# Nanobody mutations at the surface of a DUF6894 family protein

The nanobody (VHH) examined here covers a surface made of strand, helix and loop residues on a DUF6894 family protein from Methylobacterium iners. Nonpolar side chains lie there alongside charged groups and exposed backbone. Every structure is a prediction, and each verdict on binding is computed from those structures rather than measured.

Target sequence, possibly a single domain: MSQRFYFDLEKGLQTIRDYKGVEARDRYEAINEATAVLEKMRKIGVLPRNEEGWLLSIKDTSRVTLIRLPVMPRVPATA

Starting nanobody: DVQLVESGGGVVQPGGSLRLSCVASGYPILNFVIGWYRQAPGKEREKVAHIAFSGNTKYADSAKGRFTISRDESKNTVYLQMNSLRPEDTAAYYCRARSLFRDESYWGQGTLVTVSS

This is the structural model for those sequences.
């Protein structure tokens, strides 16, 4: 049995919604997938920089936020 | 699911400029990493540039300083501004939408750019 989860990117009032979502067995698998996706984004250089204050919000099928993961916990670059 | 339509290709003299457009339908472009790729006859397809959903951009060495990728969210469109065009820029240019959440890619049918005297 699988459920649909959504990985929204959020900064303050700004939201980049994941309209299609992903299927996962449960919230723990969804969290693992989200973590893997963030790592993949970092490797290919598409991740927002930490000084921009972005969070990845994992939402369940009803679009209720389960957890927010910070996008790379790094000190902002000065140059 | 998502459909991409490129336009703006054509024939231009060396040193000229062209602006390519990639119009997406089905899903917002912010759900994807959008990239421009090109393929000359008999050669491998190569990445030219991409724009991430955050607005971060990256360029191939051959495009740096001459090409600019940008987007207009209200039109669900990604652009490639190509300046100082050279004959070696002649290729079919393709738009690619990459979903990292589900390891999926979508391609447009391409638009032809010819740079010749």

Residues are numbered sequentially along each chain, not by an antibody scheme. In the starting design, CDR1 meets target Ile16, Arg17 and Tyr19, and CDR2 follows the target loop from Gly45 to Pro48. CDR3 reaches target Phe7, the stretch from Lys20 to Val22, and the helix bearing Val37, Lys40, Met41 and Ile44. Each trial mutates the nanobody and is compared with the template, the best design up to that point.

## Trial 1: H50L/F53V/F101I

H50L/F53V/F101I ranks worse than the starting design, which remains the template. Originally, CDR2 His50 touches target Val46, Phe53 lies against target Leu9, Ile16 and Met41, and CDR3 Phe101 meets target Phe7, Val37 and Met41. The variant cannot be placed reliably. Smaller aliphatic side chains may underfill the space the rings occupied, although no single mutation can be blamed.

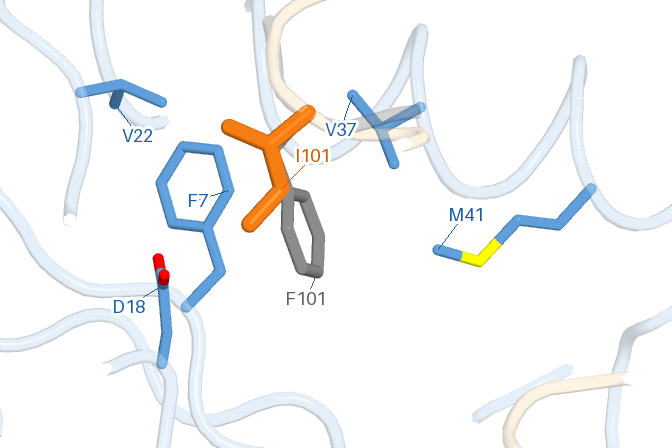
F101I, laid onto the earlier design's pose, is shown near target Phe7, Val37 and Met41, with the old side chain gray, the new one orange and target residues blue. The close-ups each come from a single predicted structure, whose polar contacts are dashed; the text goes by what most predictions agree on, which may be fewer bonds.

## Trial 2: S54G

S54G leaves the ranking essentially unchanged and is not kept. In CDR2, Ser54 rests against target Pro48, whereas glycine only grazes target Pro48 and Trp54. The binder's Phe101 also loses target Met41. The serine side chain appears to contribute little here.

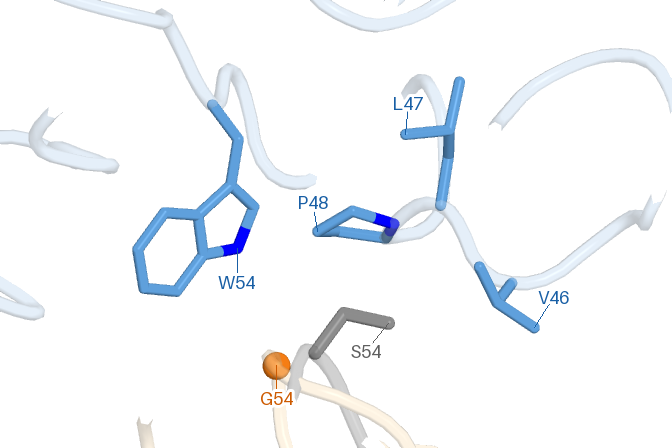
S54G is shown with target Val46, Leu47, Pro48 and Trp54.

## Trial 3: N56F

N56F brings a large predicted gain and becomes the template. Asn56 in CDR2 hydrogen-bonds to the backbone of target Leu47. Phenylalanine gives up that bond but spreads across target Gly45, Val46, Leu47 and Pro48, a nonpolar loop that plausibly suits a broad, flat ring.

Nearby binder residues adjust. Phe53 gains target Val46 and Leu47, His50 moves from target Val46 to Ile44, and Val33 and Ser54 lose their side-by-side contact with target Val46 and Pro48, respectively.

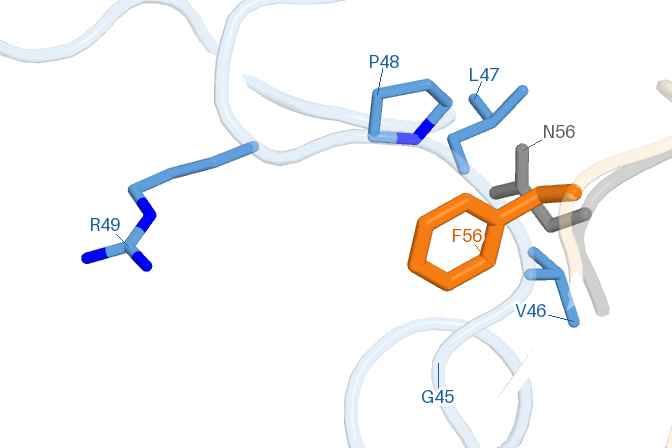
N56F is shown with the target segment from Gly45 to Arg49.

## Trial 4: F56I

With F56I the design is less likely to bind, by the model, so Phe56 stays. Of the target loop that the ring covers, isoleucine retains only Leu47. The binder's His50 loses target Ile44 and a hydrogen bond to the Gly45 backbone, while Phe53 and Ser54 pick up target Pro48. Hydrophobicity alone seems insufficient, as the branched side chain does not reproduce the ring's coverage.

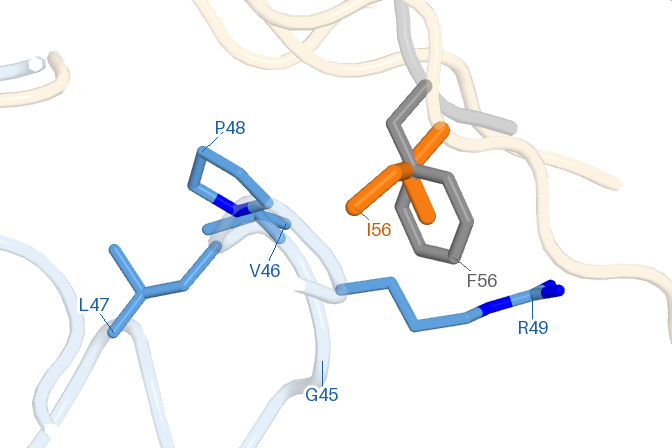
F56I is shown beside target Gly45, Val46, Leu47 and Pro48.

## Trial 5: L30I/A52T/S99D

L30I/A52T/S99D ranks about level with the template and is set aside. CDR1 Ile30 contacts target Ile16, as leucine does. CDR2 Thr52 keeps alanine's contact with target Val46 and adds a hydrogen bond to its backbone. In CDR3, Ser99 bonds through its own backbone to target Lys40, whereas Asp99 merely brushes target Lys20. The binder's His50 loses target Ile44 and Gly45 while Leu100 gains Ile44, so the changes may offset one another.

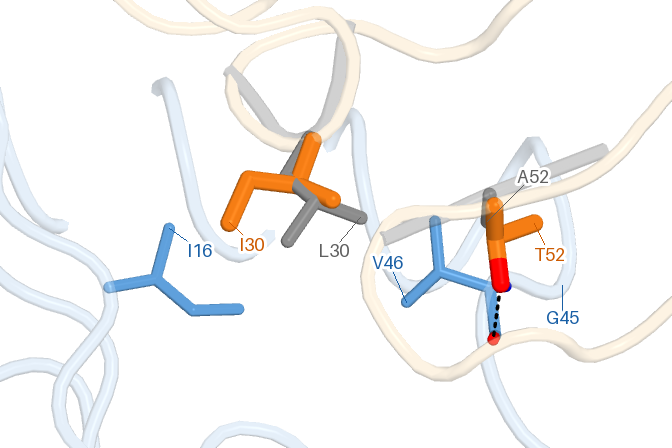
A52T and L30I are shown with target Ile16, Gly45 and Val46.

## Trial 6: S54P/F56A/R98E

S54P/F56A/R98E produces a predicted loss and is dropped. Pro54 exchanges serine's hydrogen bond to the target Val46 backbone for contact with target Leu47 and Trp54, and Ala56 reaches only Leu47. In CDR3, Arg98 lies against target Ile44, whereas Glu98 forms a salt bridge with target Lys40. That charge pairing does not rescue the combination. Removing the Phe56 ring is a plausible cost, given F56I, but is not isolated here.

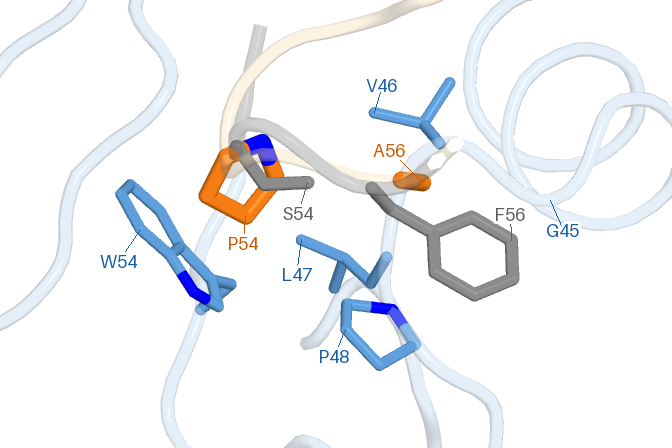
F56A and S54P are shown with the target's Gly45 to Pro48 loop and Trp54.

## Trial 7: F101W

F101W makes no appreciable difference to the ranking, and Phe101 is retained. In the template, this CDR3 ring contacts target Phe7, Leu9, Asp18, Val37, Met41 and Leu56. Tryptophan keeps Phe7, Leu9 and Asp18, adds Arg17 and hydrogen-bonds to the Phe7 backbone, but leaves the other nonpolar partners. The binder's Asn31 also loses its bond to the target Arg17 backbone. The larger ring apparently trades one set of contacts for a comparable one.

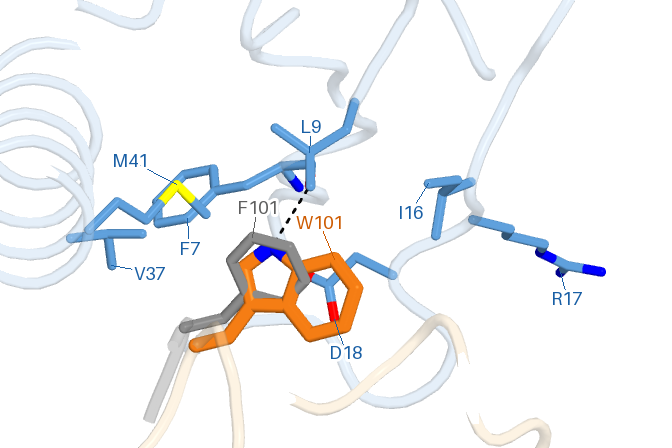
F101W is shown among target Phe7, Leu9, Arg17, Asp18, Val37 and Met41.

## Trial 8: S54A

By the model, S54A is about as likely to bind as the template, which stays in place. Alanine cannot make serine's hydrogen bond to the target Val46 backbone and instead touches target Trp54. Together with S54G, this suggests that the hydroxyl is dispensable when the replacement is small.

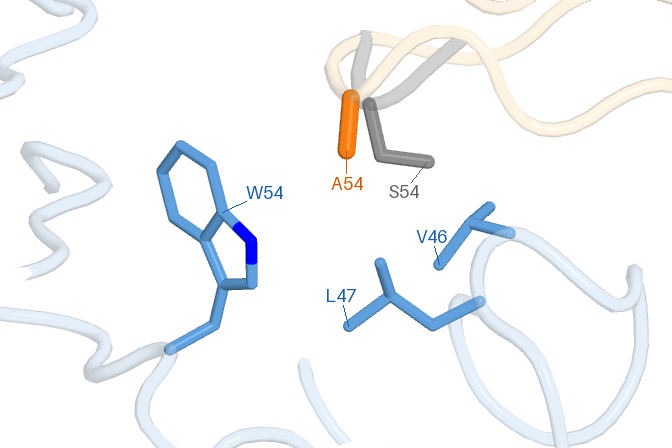
S54A is shown with target Val46, Leu47 and Trp54.

## Trial 9: F56M

F56M ranks far worse and is discarded. Where Phe56 covers the target loop from Gly45 to Pro48, the methionine variant yields no dependable binding geometry. A flexible chain may substitute poorly for a rigid ring, though no contacts are available to explain why the loss exceeds that of F56I.

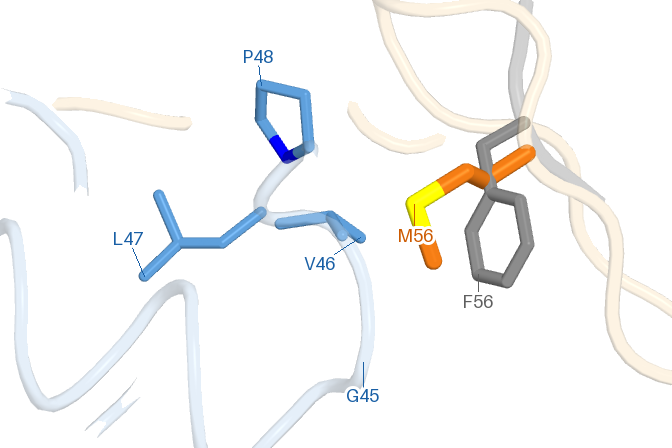
F56M is shown next to target Gly45, Val46, Leu47 and Pro48.

## Trial 10: Y27W

Y27W gives neither a predicted gain nor a loss, and the template keeps Tyr27. This CDR1 tyrosine lies against target Lys20, and tryptophan extends the contact to target Tyr19. Meanwhile the binder's Phe101 loses target Val37. Either aromatic residue seems acceptable, with no net benefit from the extra surface.

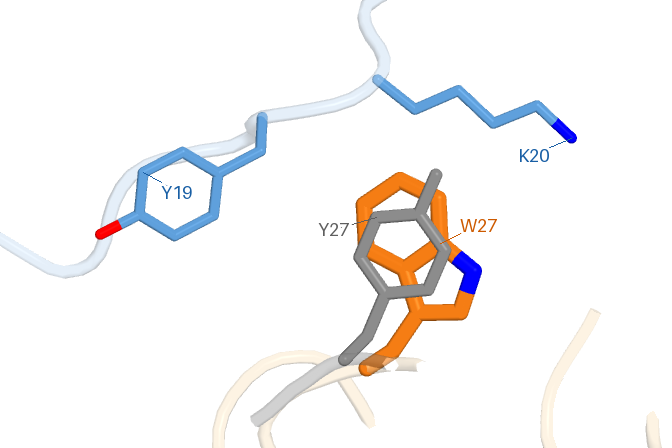
Y27W is shown with target Tyr19 and Lys20.

## Trial 11: S54F/L100D/F101T

A large predicted loss follows S54F/L100D/F101T, which is not carried forward. In the template, Ser54 bonds to the target Val46 backbone, CDR3 Leu100 touches target Met41, and Phe101 occupies the nonpolar patch around target Phe7. The model finds no convincing placement for the variant. A charge beside Met41, the missing ring at 101 and added bulk at 54 could each contribute.

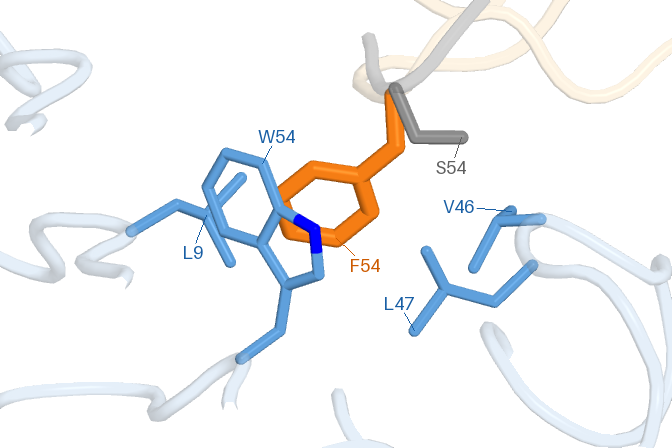
S54F, laid onto the earlier design's pose, is shown with target Leu9, Val46, Leu47 and Trp54.

## Trial 12: F53Y

F53Y makes the nanobody much less likely to bind, by the model, and Phe53 stays. The CDR2 phenylalanine sits among target Leu9, Ile16, Val46, Leu47 and Trp54, but with tyrosine the complex has no well-defined arrangement. Only a hydroxyl has been added, which suggests that this nonpolar site lacks either room or a hydrogen-bond partner for it.

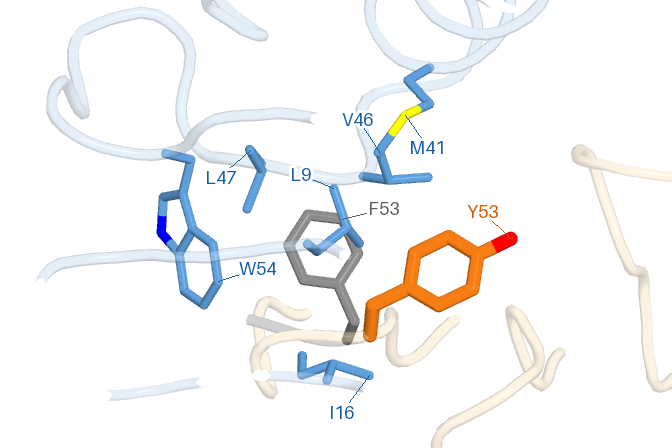
F53Y is shown among target Leu9, Ile16, Met41, Val46, Leu47 and Trp54.

## Trial 13: Y27H/F56T/L100G

Y27H/F56T/L100G falls far below the template in rank and is dropped. The mutations shrink side chains in each CDR: Tyr27 against target Lys20, Phe56 over the target's Gly45 to Pro48 loop, and Leu100 against target Met41. No trustworthy complex emerges. The result fits the earlier losses at binder position 56, but the other mutations may share responsibility.

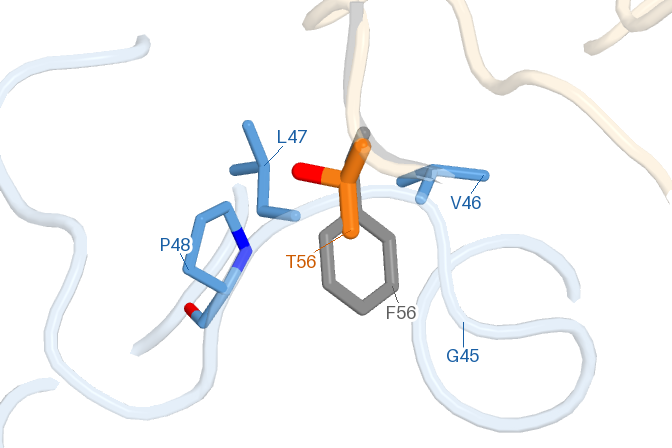
F56T, laid onto the earlier design's pose, is shown with target Gly45 to Pro48.

## Trial 14: V33H

The model rates V33H less likely to bind, so Val33 is kept. This CDR1 valine touches target Ile44, whereas histidine meets target Val46. The binder's Asp103 gains a salt bridge with target Lys40, but Asn31 loses its bond to the target Arg17 backbone, His50 loses target Ile44 and Phe53 loses target Leu47. The larger, more polar ring probably unsettles its neighbors.

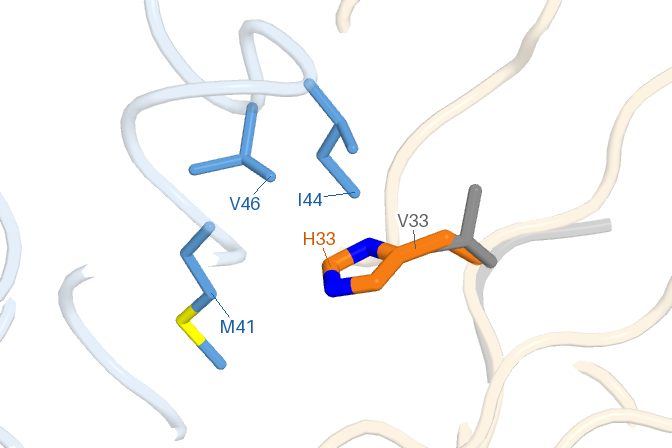
V33H is shown with target Met41, Ile44 and Val46.

## Trial 15: L30F/N31D/F53D

L30F/N31D/F53D results in a large predicted loss and leaves the template unchanged. Beforehand, Leu30 touches target Ile16, Asn31 bonds to the target Arg17 backbone, and Phe53 fills its nonpolar site. The variant's position on the target is uncertain. Burying a carboxylate at 53 would be costly, consistent with F53Y, but the effects of the CDR1 mutations cannot be separated from it.

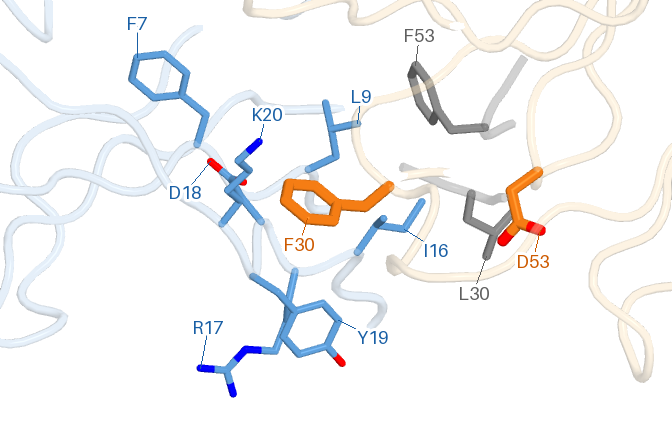
F53D and L30F, laid onto the earlier design's pose, are shown with target Phe7, Leu9 and Ile16 to Lys20.

## Trial 16: S99I/L100Y/R102H

The CDR3 combination S99I/L100Y/R102H ranks far worse and is not adopted. Ile99 has no persistent target contact to replace the Ser99 backbone bond to target Lys40. Tyr100 keeps leucine's contact with target Met41 and adds target Leu9. Arg102 forms a salt bridge with target Asp18 and a hydrogen bond to the Gly21 backbone, despite lying near the like-charged Lys20. His102 hydrogen-bonds to Asp18 and only rests against Lys20 and Gly21.

Elsewhere, binder Tyr27, His50 and Ala52 lose contacts while Val33, Phe101 and Glu104 gain some. Weaker polar anchoring may matter, but no individual cause is established.

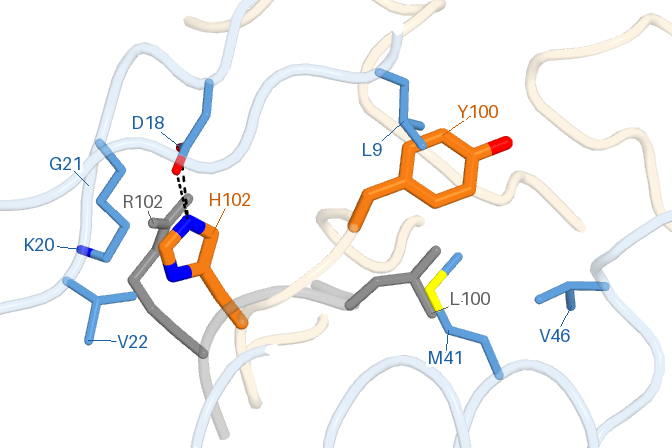
R102H and L100Y are shown with target Leu9, Asp18, Lys20, Gly21 and Met41.

## Trial 17: L30I/R98W/S99D

With L30I/R98W/S99D the design is much more likely to bind, by the model, and it becomes the template. Ile30 preserves the contact with target Ile16. Arg98 touches target Ile44, whereas Trp98 lies against both Ile44 and Lys40. Asp99 exchanges serine's backbone bond to target Lys40 for a salt bridge with target Lys20.

The binder's Leu100 gains target Lys40 and Ile44, and Tyr27 bonds to the target Tyr19 backbone, although His50, Phe53 and Phe101 each shed a partner. Covering the helix with a neutral ring while pairing an acid with Lys20 plausibly suits this lysine-bearing surface. L30I and S99D brought no gain alongside A52T, but R98W is never tested alone, so the credit belongs to the combination.

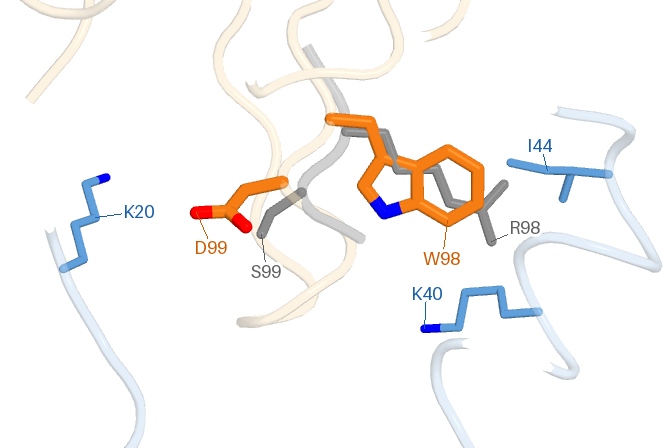
R98W and S99D are shown with target Lys20, Lys40 and Ile44.

## Trial 18: S54R

S54R causes a large predicted loss against the new template, so Ser54 remains. Arginine keeps the contact with target Trp54 but lacks the hydrogen bond to the target Val46 backbone. Binder Phe53 loses target Trp54, and Tyr27 loses its bond to the target Tyr19 backbone. Since glycine and alanine were tolerated in earlier templates, bulk or charge is a likelier cause than the missing hydroxyl.

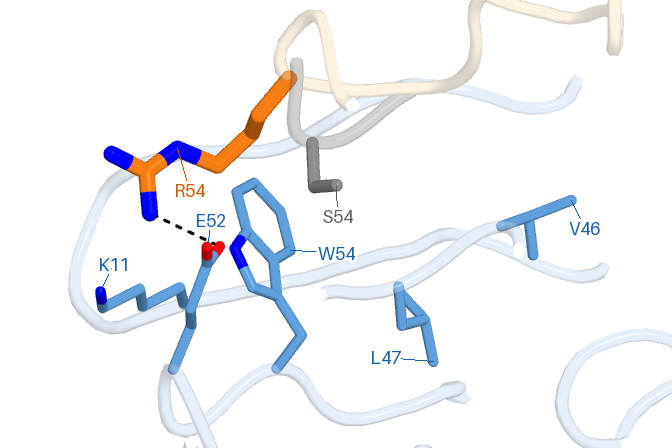
S54R is shown with target Lys11, Val46, Leu47, Glu52 and Trp54.

## Trial 19: F56S

F56S ranks worse, and the template retains Phe56. Serine touches only Pro48 of the target loop that phenylalanine spans. Binder Pro28 gains target Tyr19 and Phe53 regains target Leu47, while Tyr27 loses its bond to the Tyr19 backbone. The ring's broad coverage still appears to matter after the CDR3 changes.

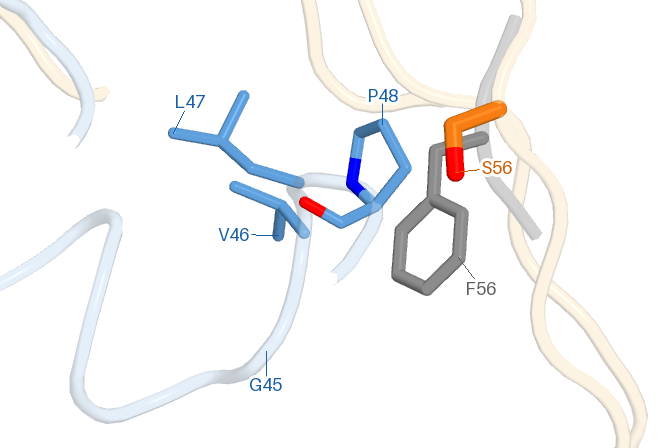
F56S is shown beside target Gly45, Val46, Leu47 and Pro48.

## The final design

The best design comes from trial 17 and carries L30I/N56F/R98W/S99D. It ranks far better than the starting nanobody, and its interface is predicted with confidence.

Final nanobody: DVQLVESGGGVVQPGGSLRLSCVASGYPIINFVIGWYRQAPGKEREKVAHIAFSGFTKYADSAKGRFTISRDESKNTVYLQMNSLRPEDTAAYYCRAWDLFRDESYWGQGTLVTVSS

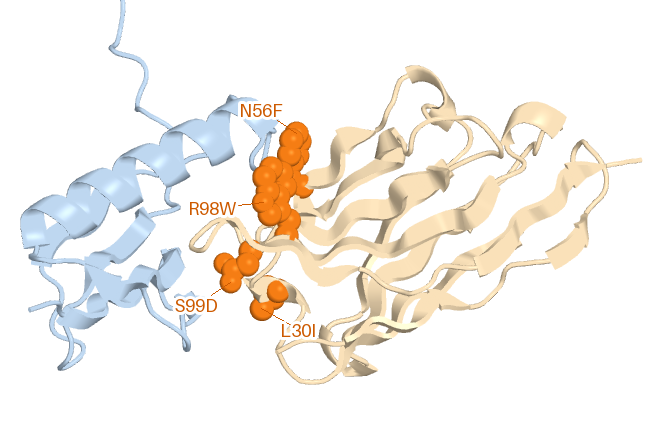
The final complex is shown with the target pale blue, the binder pale orange and the side chains that differ from the start as orange spheres.

## What the target wants from a binder

The predictions favor aromatic side chains on the target's nonpolar surfaces. Binder Phe56 covers the target's Gly45 to Pro48 loop and outperforms asparagine, isoleucine, methionine and serine. Binder Phe53 fits among target Leu9, Ile16, Met41, Val46 and Trp54, where even tyrosine is disfavored. Binder position 101, facing target Phe7 and Leu9, accepts phenylalanine or tryptophan. Trp98 and Leu100 cover the target helix around Lys40 and Ile44, although the evidence for both comes only from combined mutations.

Polar contacts complete the modelled interface. Binder Asp99 pairs with target Lys20, Asp103 with Lys40, and Arg102 with Asp18, while binder Tyr27, Asn31, His50 and Ser54 hydrogen-bond to the target backbone. The separate value of most of these contacts is untested, and an added salt bridge does not by itself ensure a predicted gain.

The predictions also favor a small residue at binder position 54 and valine over histidine at 33, with either tyrosine or tryptophan at 27. They argue against a polar group at 53, a long charged side chain at 54, and removal of the ring at 56.